# Mutating a nanobody against a DUF1330 domain-containing protein

The target, a DUF1330 domain-containing protein from Pseudomonadota: MSGYFIVRCEYFDEEEYRAYAKLAADAVKTFNGNFLVTGKGAQNQQESGCLPKTVVVKFNSYQDALSCYQSDLYKKALNFIEKSSDRDFVIVEGLD

The starting nanobody: EVQLVESGGGLVQAGESLRLSCAASGSTSGIQLMGWYRQPPGKQREGVAAITSGDGASYAESVKGRFAISKANAKNTVYLQMNSLRPEDTAVYYCKVRQGYVRYWGQGTQVTVSS

Backbone model:
Amino acid sequence: MSGYFIVRCEYFDEEEYRAYAKLAADAVKTFNGNFLVTGKGAQNQQESGCLPKTVVVKFNSYQDALSCYQSDLYKKALNFIEKSSDRDFVIVEGLD
Amino acid sequence: EVQLVESGGGLVQAGESLRLSCAASGSTSGIQLMGWYRQPPGKQREGVAAITSGDGASYAESVKGRFAISKANAKNTVYLQMNSLRPEDTAVYYCKVRQGYVRYWGQGTQVTVSS
Repeated sequence: MSGYFIVRCEYFDEEEYRAYAKLAADAVKTFNGNFLVTGKGAQNQQESGCLPKTVVVKFNSYQDALSCYQSDLYKKALNFIEKSSDRDFVIVEGLD
Repeated sequence: EVQLVESGGGLVQAGESLRLSCAASGSTSGIQLMGWYRQPPGKQREGVAAITSGDGASYAESVKGRFAISKANAKNTVYLQMNSLRPEDTAVYYCKVRQGYVRYWGQGTQVTVSS
């Protein structure tokens, strides 16, 4: 069964975000993840919530998604934004 | 636990200024982000300004150049200076802090800007 990162987020330091994004993209590629939503497209908030950006990444399996997040490379990426981000990050199993 | 108390809201005329304060109390060590959000009448809560522990400030486009966020670390207090107020700035203003992965919200303070 597929796995997904589903992330609602806000970033407050452009330089730290760029460093995070570079390493995070490398980790996603390493675990064969595919970005379906990057936060560059339109977002129309329908109900409560105030996080302005949404990212969705699909992995071939739920375990690949978990392993990506738990990887040393992803953990290194997270350190860049620890003090300058606000995120709701969830890893879920898909139907396929 | 962190408790947040906002103050400084009120009724003002367009073009005037207000300064909001948010004092954090309780177990406040490790607060990483402090910020202001607002909820206009009949609309969703939206971000206004935020300040990191490293003093990096960010602003919503609609308030850039008019609003300034600052903090007093010794008092665990964040401020929002709101200049050149407009009727569309009318909202309940909420303080938010992030401590680790936990968010705390204040009760809100009303700002009303009449034309």

Residues are numbered sequentially along each chain, not by an antibody scheme. All structures and binding effects here are computed predictions rather than experimental findings.

The site centers on target residues E82 to D88, with F12 and C50 nearby. In the starting model, nanobody L33 and A50 rest against target F12, while framework residues Y37 and W105 meet target C50. From CDR3, K96 forms a salt bridge with target D86, R103 pairs with target D86 and D88, and R98 hydrogen-bonds to the target backbone at E82 and S85.

Each design is made from the best so far, called the working design.

## Q32S

With Q32S, predicted binding stays about where it is. In CDR1, glutamine only grazes target E82 and K83, whereas the shorter serine settles against K83. That contact seems to add little, and the working design keeps Q32.

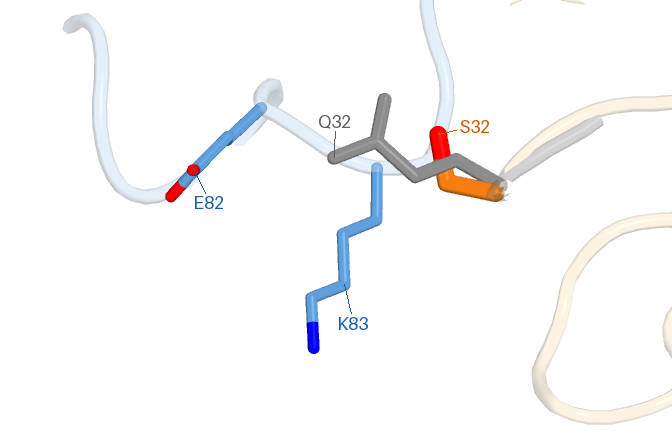
Q32S beside target E82 and K83, with the old side chain gray, the new one orange and target residues blue. In every panel, a dashed line is a polar contact in that particular model; the text goes by what most predictions agree on, which may be fewer bonds.

## L33I

L33I should come out ahead of the working design. Leucine at this CDR1 position touches target F12; isoleucine keeps that contact and adds target S84 and S85. Branching closer to the backbone may fit this surface better while preserving hydrophobic contact with the ring. I33 is carried forward.

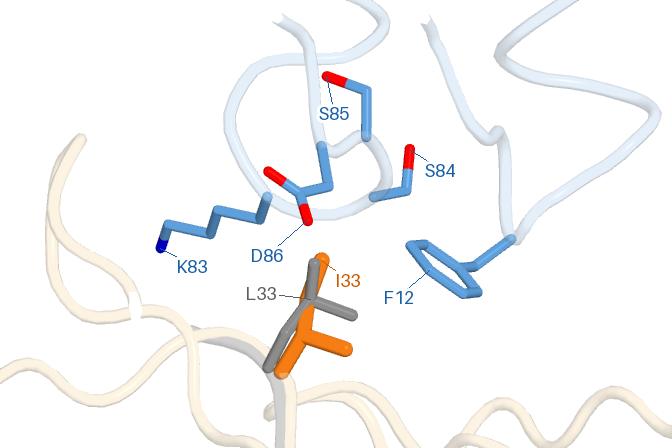
L33I with target F12 and K83 to D86.

## K96R

Consider K96R, which is predicted to hurt binding. The CDR3 lysine pairs with target D86, and arginine reaches target E10 as well. Nanobody Q44 also gains a hydrogen bond to the backbone of target Q45. These added contacts do not explain the decline, and K96 stays.

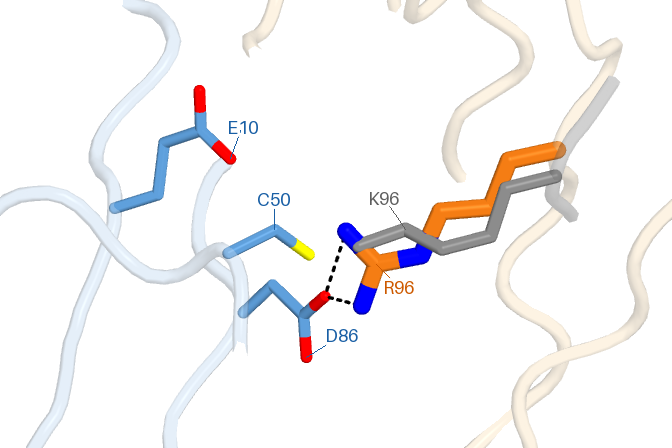
K96R with target E10, C50 and D86.

## Q32S/I33L/Y101W

For Q32S/I33L/Y101W, predicted binding improves relative to the working design. In CDR3, Y101 has no steady target contact, but tryptophan lies against the target's helical residues L78, I81 and E82. In CDR1, S32 meets target K83, and the restored L33 holds target F12 and S85 but loses S84. Elsewhere, nanobody K96 gains packing against target D86, while nanobody R98 and R103 lose packing against target S85 and D86, respectively.

Covering a partly hydrophobic patch with the larger ring is a plausible source of the gain, though Y101W is not tested alone. All three mutations are carried forward.

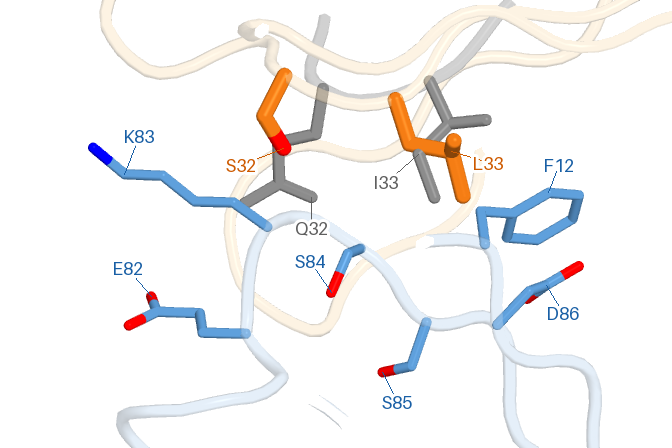
I33L and Q32S with target F12 and E82 to D86.

## S32D

Computed against the working design, S32D is strongly negative for binding. Serine sits against target K83, but with aspartate the nanobody cannot be placed confidently. Although an acid might seem a good partner for lysine, repulsion from neighboring target E82 may outweigh the attraction. S32 stays.

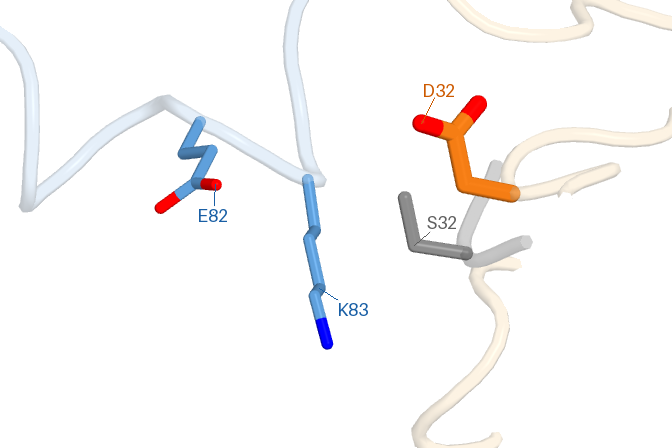
S32D beside target E82 and K83.

## S32E

What happens with S32E is that predicted binding drops sharply. No reliable pose shows what replaces serine's contact with target K83. Similarly sized glutamine performs about as well as serine in the starting design, which points to charge rather than length. The mutation is dropped.

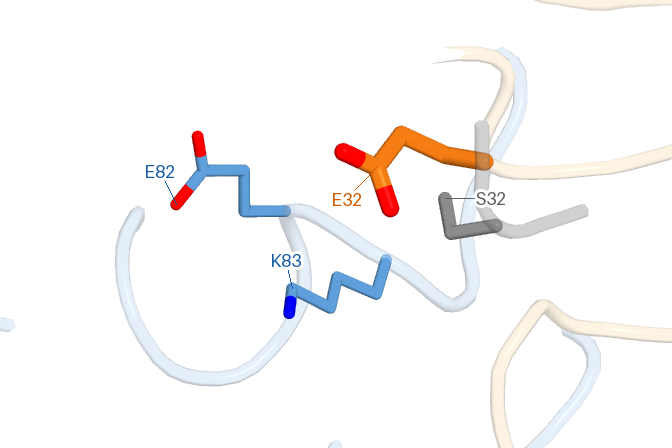
S32E beside target E82 and K83.

## K96N

K96N should fall far behind the working design. Lysine both touches target D86 and forms a salt bridge with it; asparagine is shorter and neutral. Losing that charge pair probably matters, although the new complex is too uncertain to read. K96 is retained.

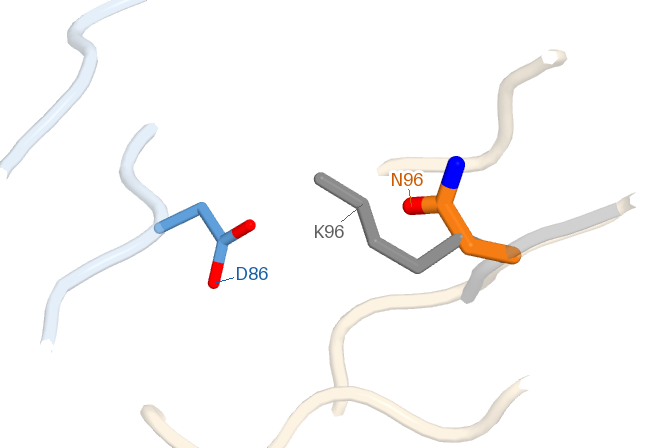
K96N laid onto the earlier design's pose, beside target D86.

## S32E/W101R/R103Y

Take S32E/W101R/R103Y: it is predicted to hurt binding badly, and it yields no dependable pose. It puts an acid by target K83, replaces the ring on the target helix with a charged chain, and removes the arginine paired with target D86 and D88. S32E is already very damaging alone, so the cost of the other two is unknown. None is kept.

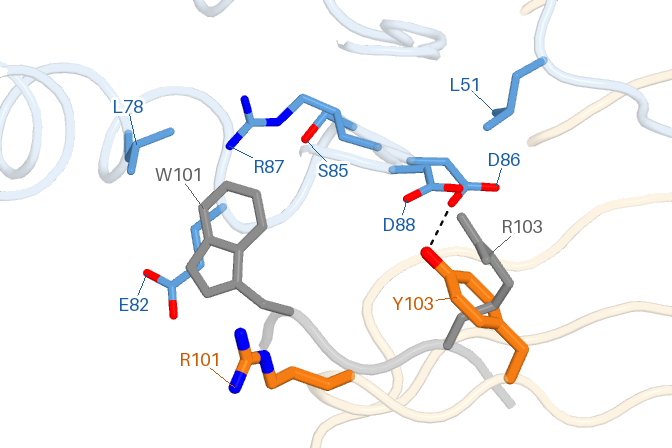
R103Y and W101R with target L51, L78, E82 and S85 to D88.

## R98Y

For R98Y, modeled binding deteriorates greatly relative to the working design. Here the CDR3 arginine forms a salt bridge with target D86 and a hydrogen bond to the backbone of target S85. With tyrosine the binding mode is unresolved, perhaps because a rigid, neutral ring cannot serve this acidic spot. R98 stays.

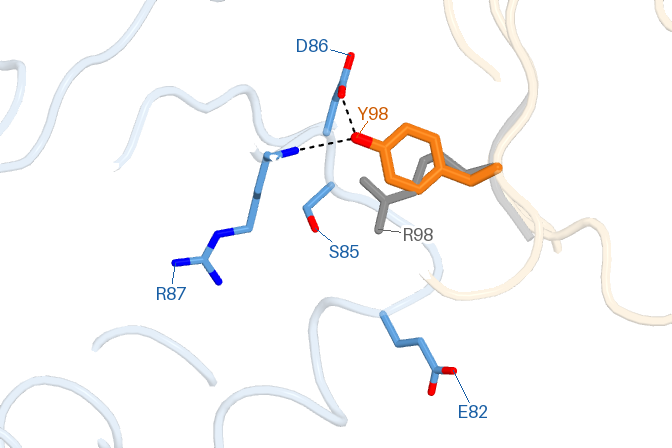
R98Y with target E82, S85, D86 and R87.

## G54K

Computed against the working design, G54K is positive for binding. The CDR2 glycine makes no lasting target contact, whereas lysine forms salt bridges with target D13 and E16. Its long, positive side chain appears to extend the interface to acids that glycine cannot reach. K54 is carried forward.

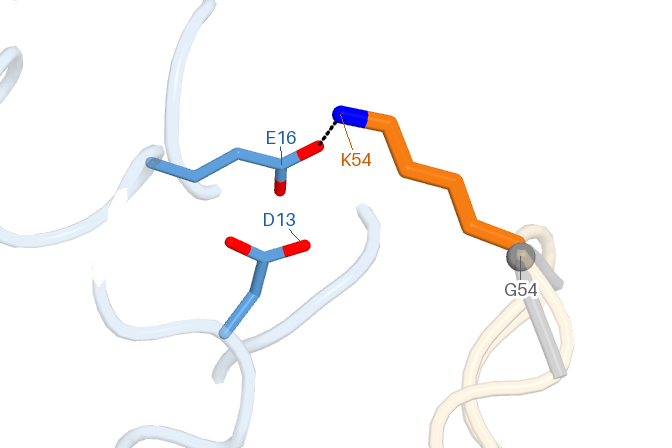
G54K with target D13 and E16.

## K96R

With K96R made in the current working design, predicted binding goes up. Arginine, like lysine, pairs with target D86, so the contacts offer no clear explanation. The same mutation was unfavorable earlier, when it also reached target E10 and nanobody positions 32, 33, 54 and 101 differed. Its effect seems to depend on the surrounding sequence. R96 is carried forward.

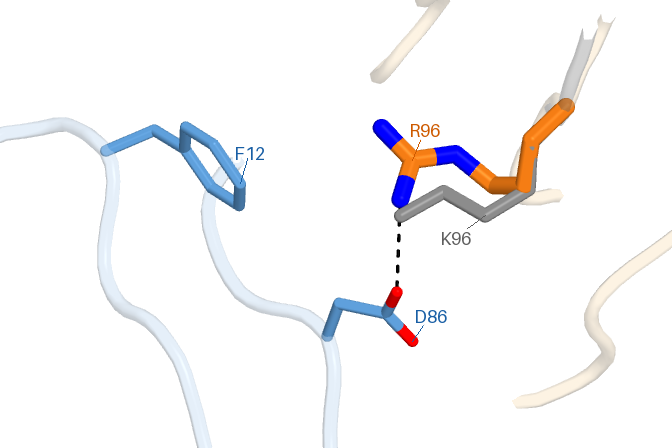
K96R with target F12 and D86.

## L33F

L33F is expected to trail the working design by a wide margin. Leucine now nestles among target F12, S84, S85 and D86, while phenylalanine gives no trustworthy pose. The ring may be too bulky for this space, and L33 stays.

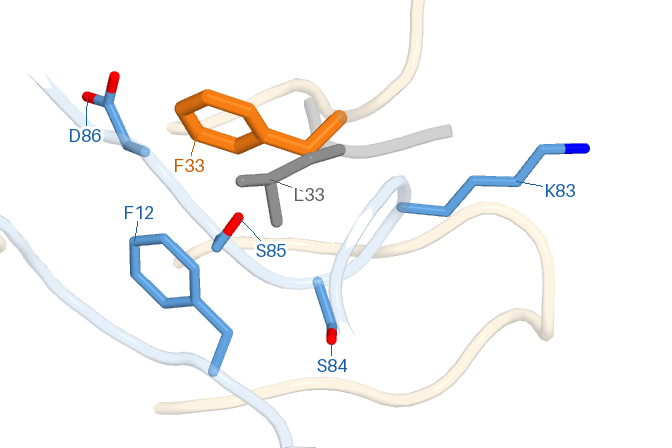
L33F with target F12 and K83 to D86.

## L33V

Now consider L33V, which is predicted to weaken binding greatly. Valine still touches target F12 and S84 but loses S85 and D86. Nanobody Q44 gains packing and a backbone hydrogen bond with target Q45, without making up the difference. Since the similarly branched isoleucine did well earlier, valine is probably too short. L33 is retained.

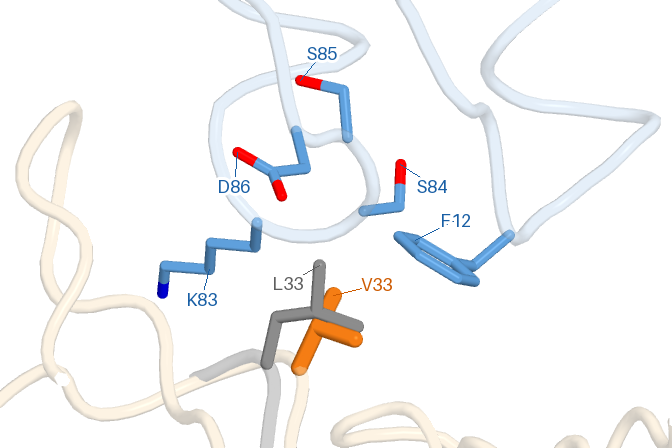
L33V with target F12 and K83 to D86.

## S32Q/L33F/D55G

For S32Q/L33F/D55G, predicted binding deteriorates severely, and the nanobody's placement becomes uncertain. The CDR1 mutations enlarge the side chains facing target K83 and F12, while D55 in CDR2 has no steady contact to lose. L33F alone could account for the decline, so little can be said of its companions. All are discarded.

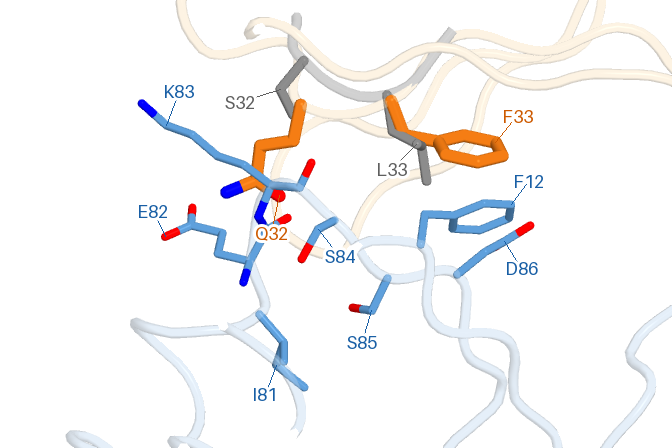
L33F and S32Q laid onto the earlier design's pose, with target F12 and I81 to D86.

## L33K

The computed outcome of L33K is strongly negative for binding, with no convincing pose. Lysine puts a charge where leucine lies against target F12. Burying that charge probably costs more than nearby target D86 can repay. The working design is unchanged.

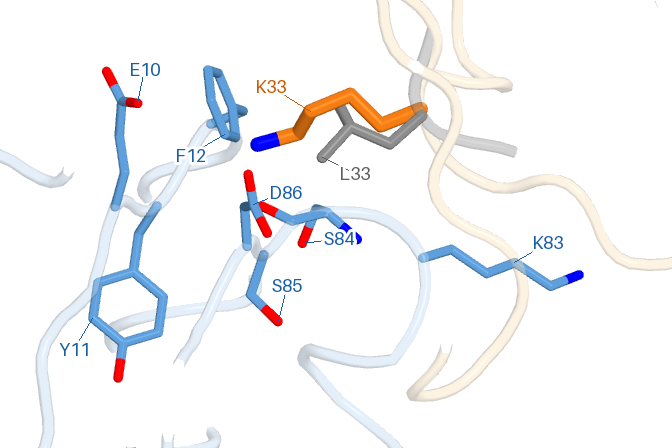
L33K laid onto the earlier design's pose, with target E10 to F12 and K83 to D86.

## L33S/R98K/W101F

With L33S/R98K/W101F, predicted binding falls steeply. Serine removes hydrophobic bulk beside target F12, lysine keeps the charge near target D86 but lacks arginine's broad hydrogen-bonding group, and phenylalanine offers the target helix a smaller ring. The new contacts cannot be modeled reliably, nor the effects separated. None is carried forward.

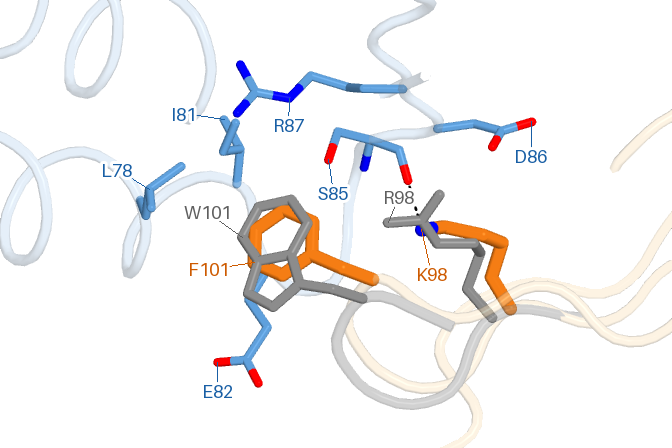
W101F and R98K with target L78, I81, E82 and S85 to R87.

## S32G

S32G should come out roughly level with the working design. Glycine only brushes target K83, where serine rests against it, and nanobody Q44 loses its packing against target E47. Those contacts appear to contribute little. S32 stays.

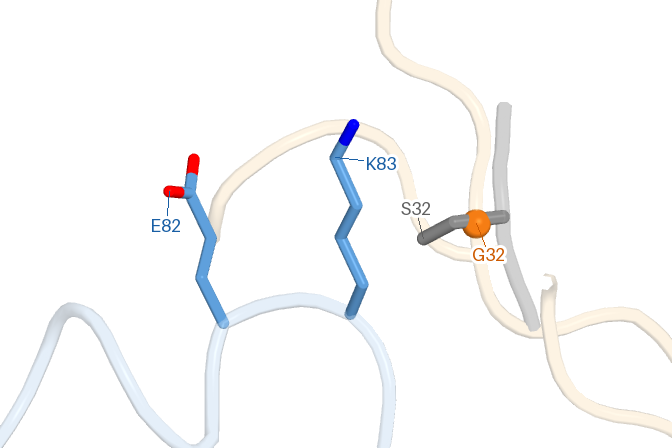
S32G beside target E82 and K83.

## The final design and what the target wants

The best design overall: EVQLVESGGGLVQAGESLRLSCAASGSTSGISLMGWYRQPPGKQREGVAAITSKDGASYAESVKGRFAISKANAKNTVYLQMNSLRPEDTAVYYCRVRQGWVRYWGQGTQVTVSS

It carries Q32S/G54K/K96R/Y101W and is predicted to bind far better than the starting nanobody, with a confidently modeled interface.

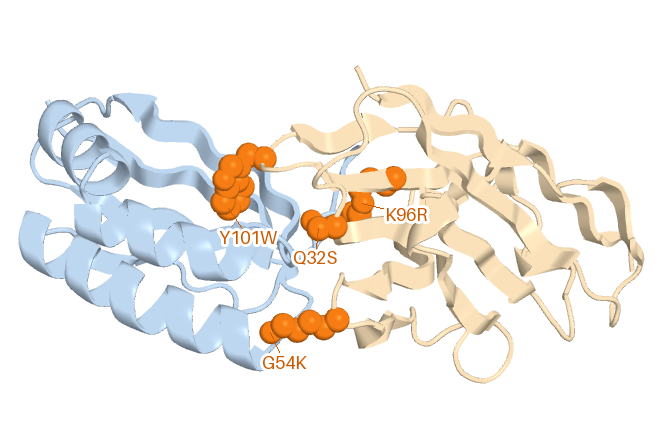
The final complex, with the target pale blue, the nanobody pale orange and side chains that differ from the start as orange spheres.

The predictions favor long, positive side chains facing the target's acids: nanobody R96, R98 and R103 around target D86, with R103 also reaching D88, and nanobody K54 at target D13 and E16. Whether lysine or arginine is preferred at nanobody position 96 depends on the rest of the sequence.

They also favor a medium-sized aliphatic residue at nanobody position 33, against target F12. Leucine fills that role here, and isoleucine outperforms it in the starting sequence but is untested in the final one. Nanobody W101 appears to suit the target helix at L78 and I81, although its evidence comes only from combined mutations.

Nanobody position 32 accepts neutral glutamine, serine or glycine. The predictions argue against acids there, against losing the positive charge at 96 or 98, and against smaller, aromatic or charged side chains at 33.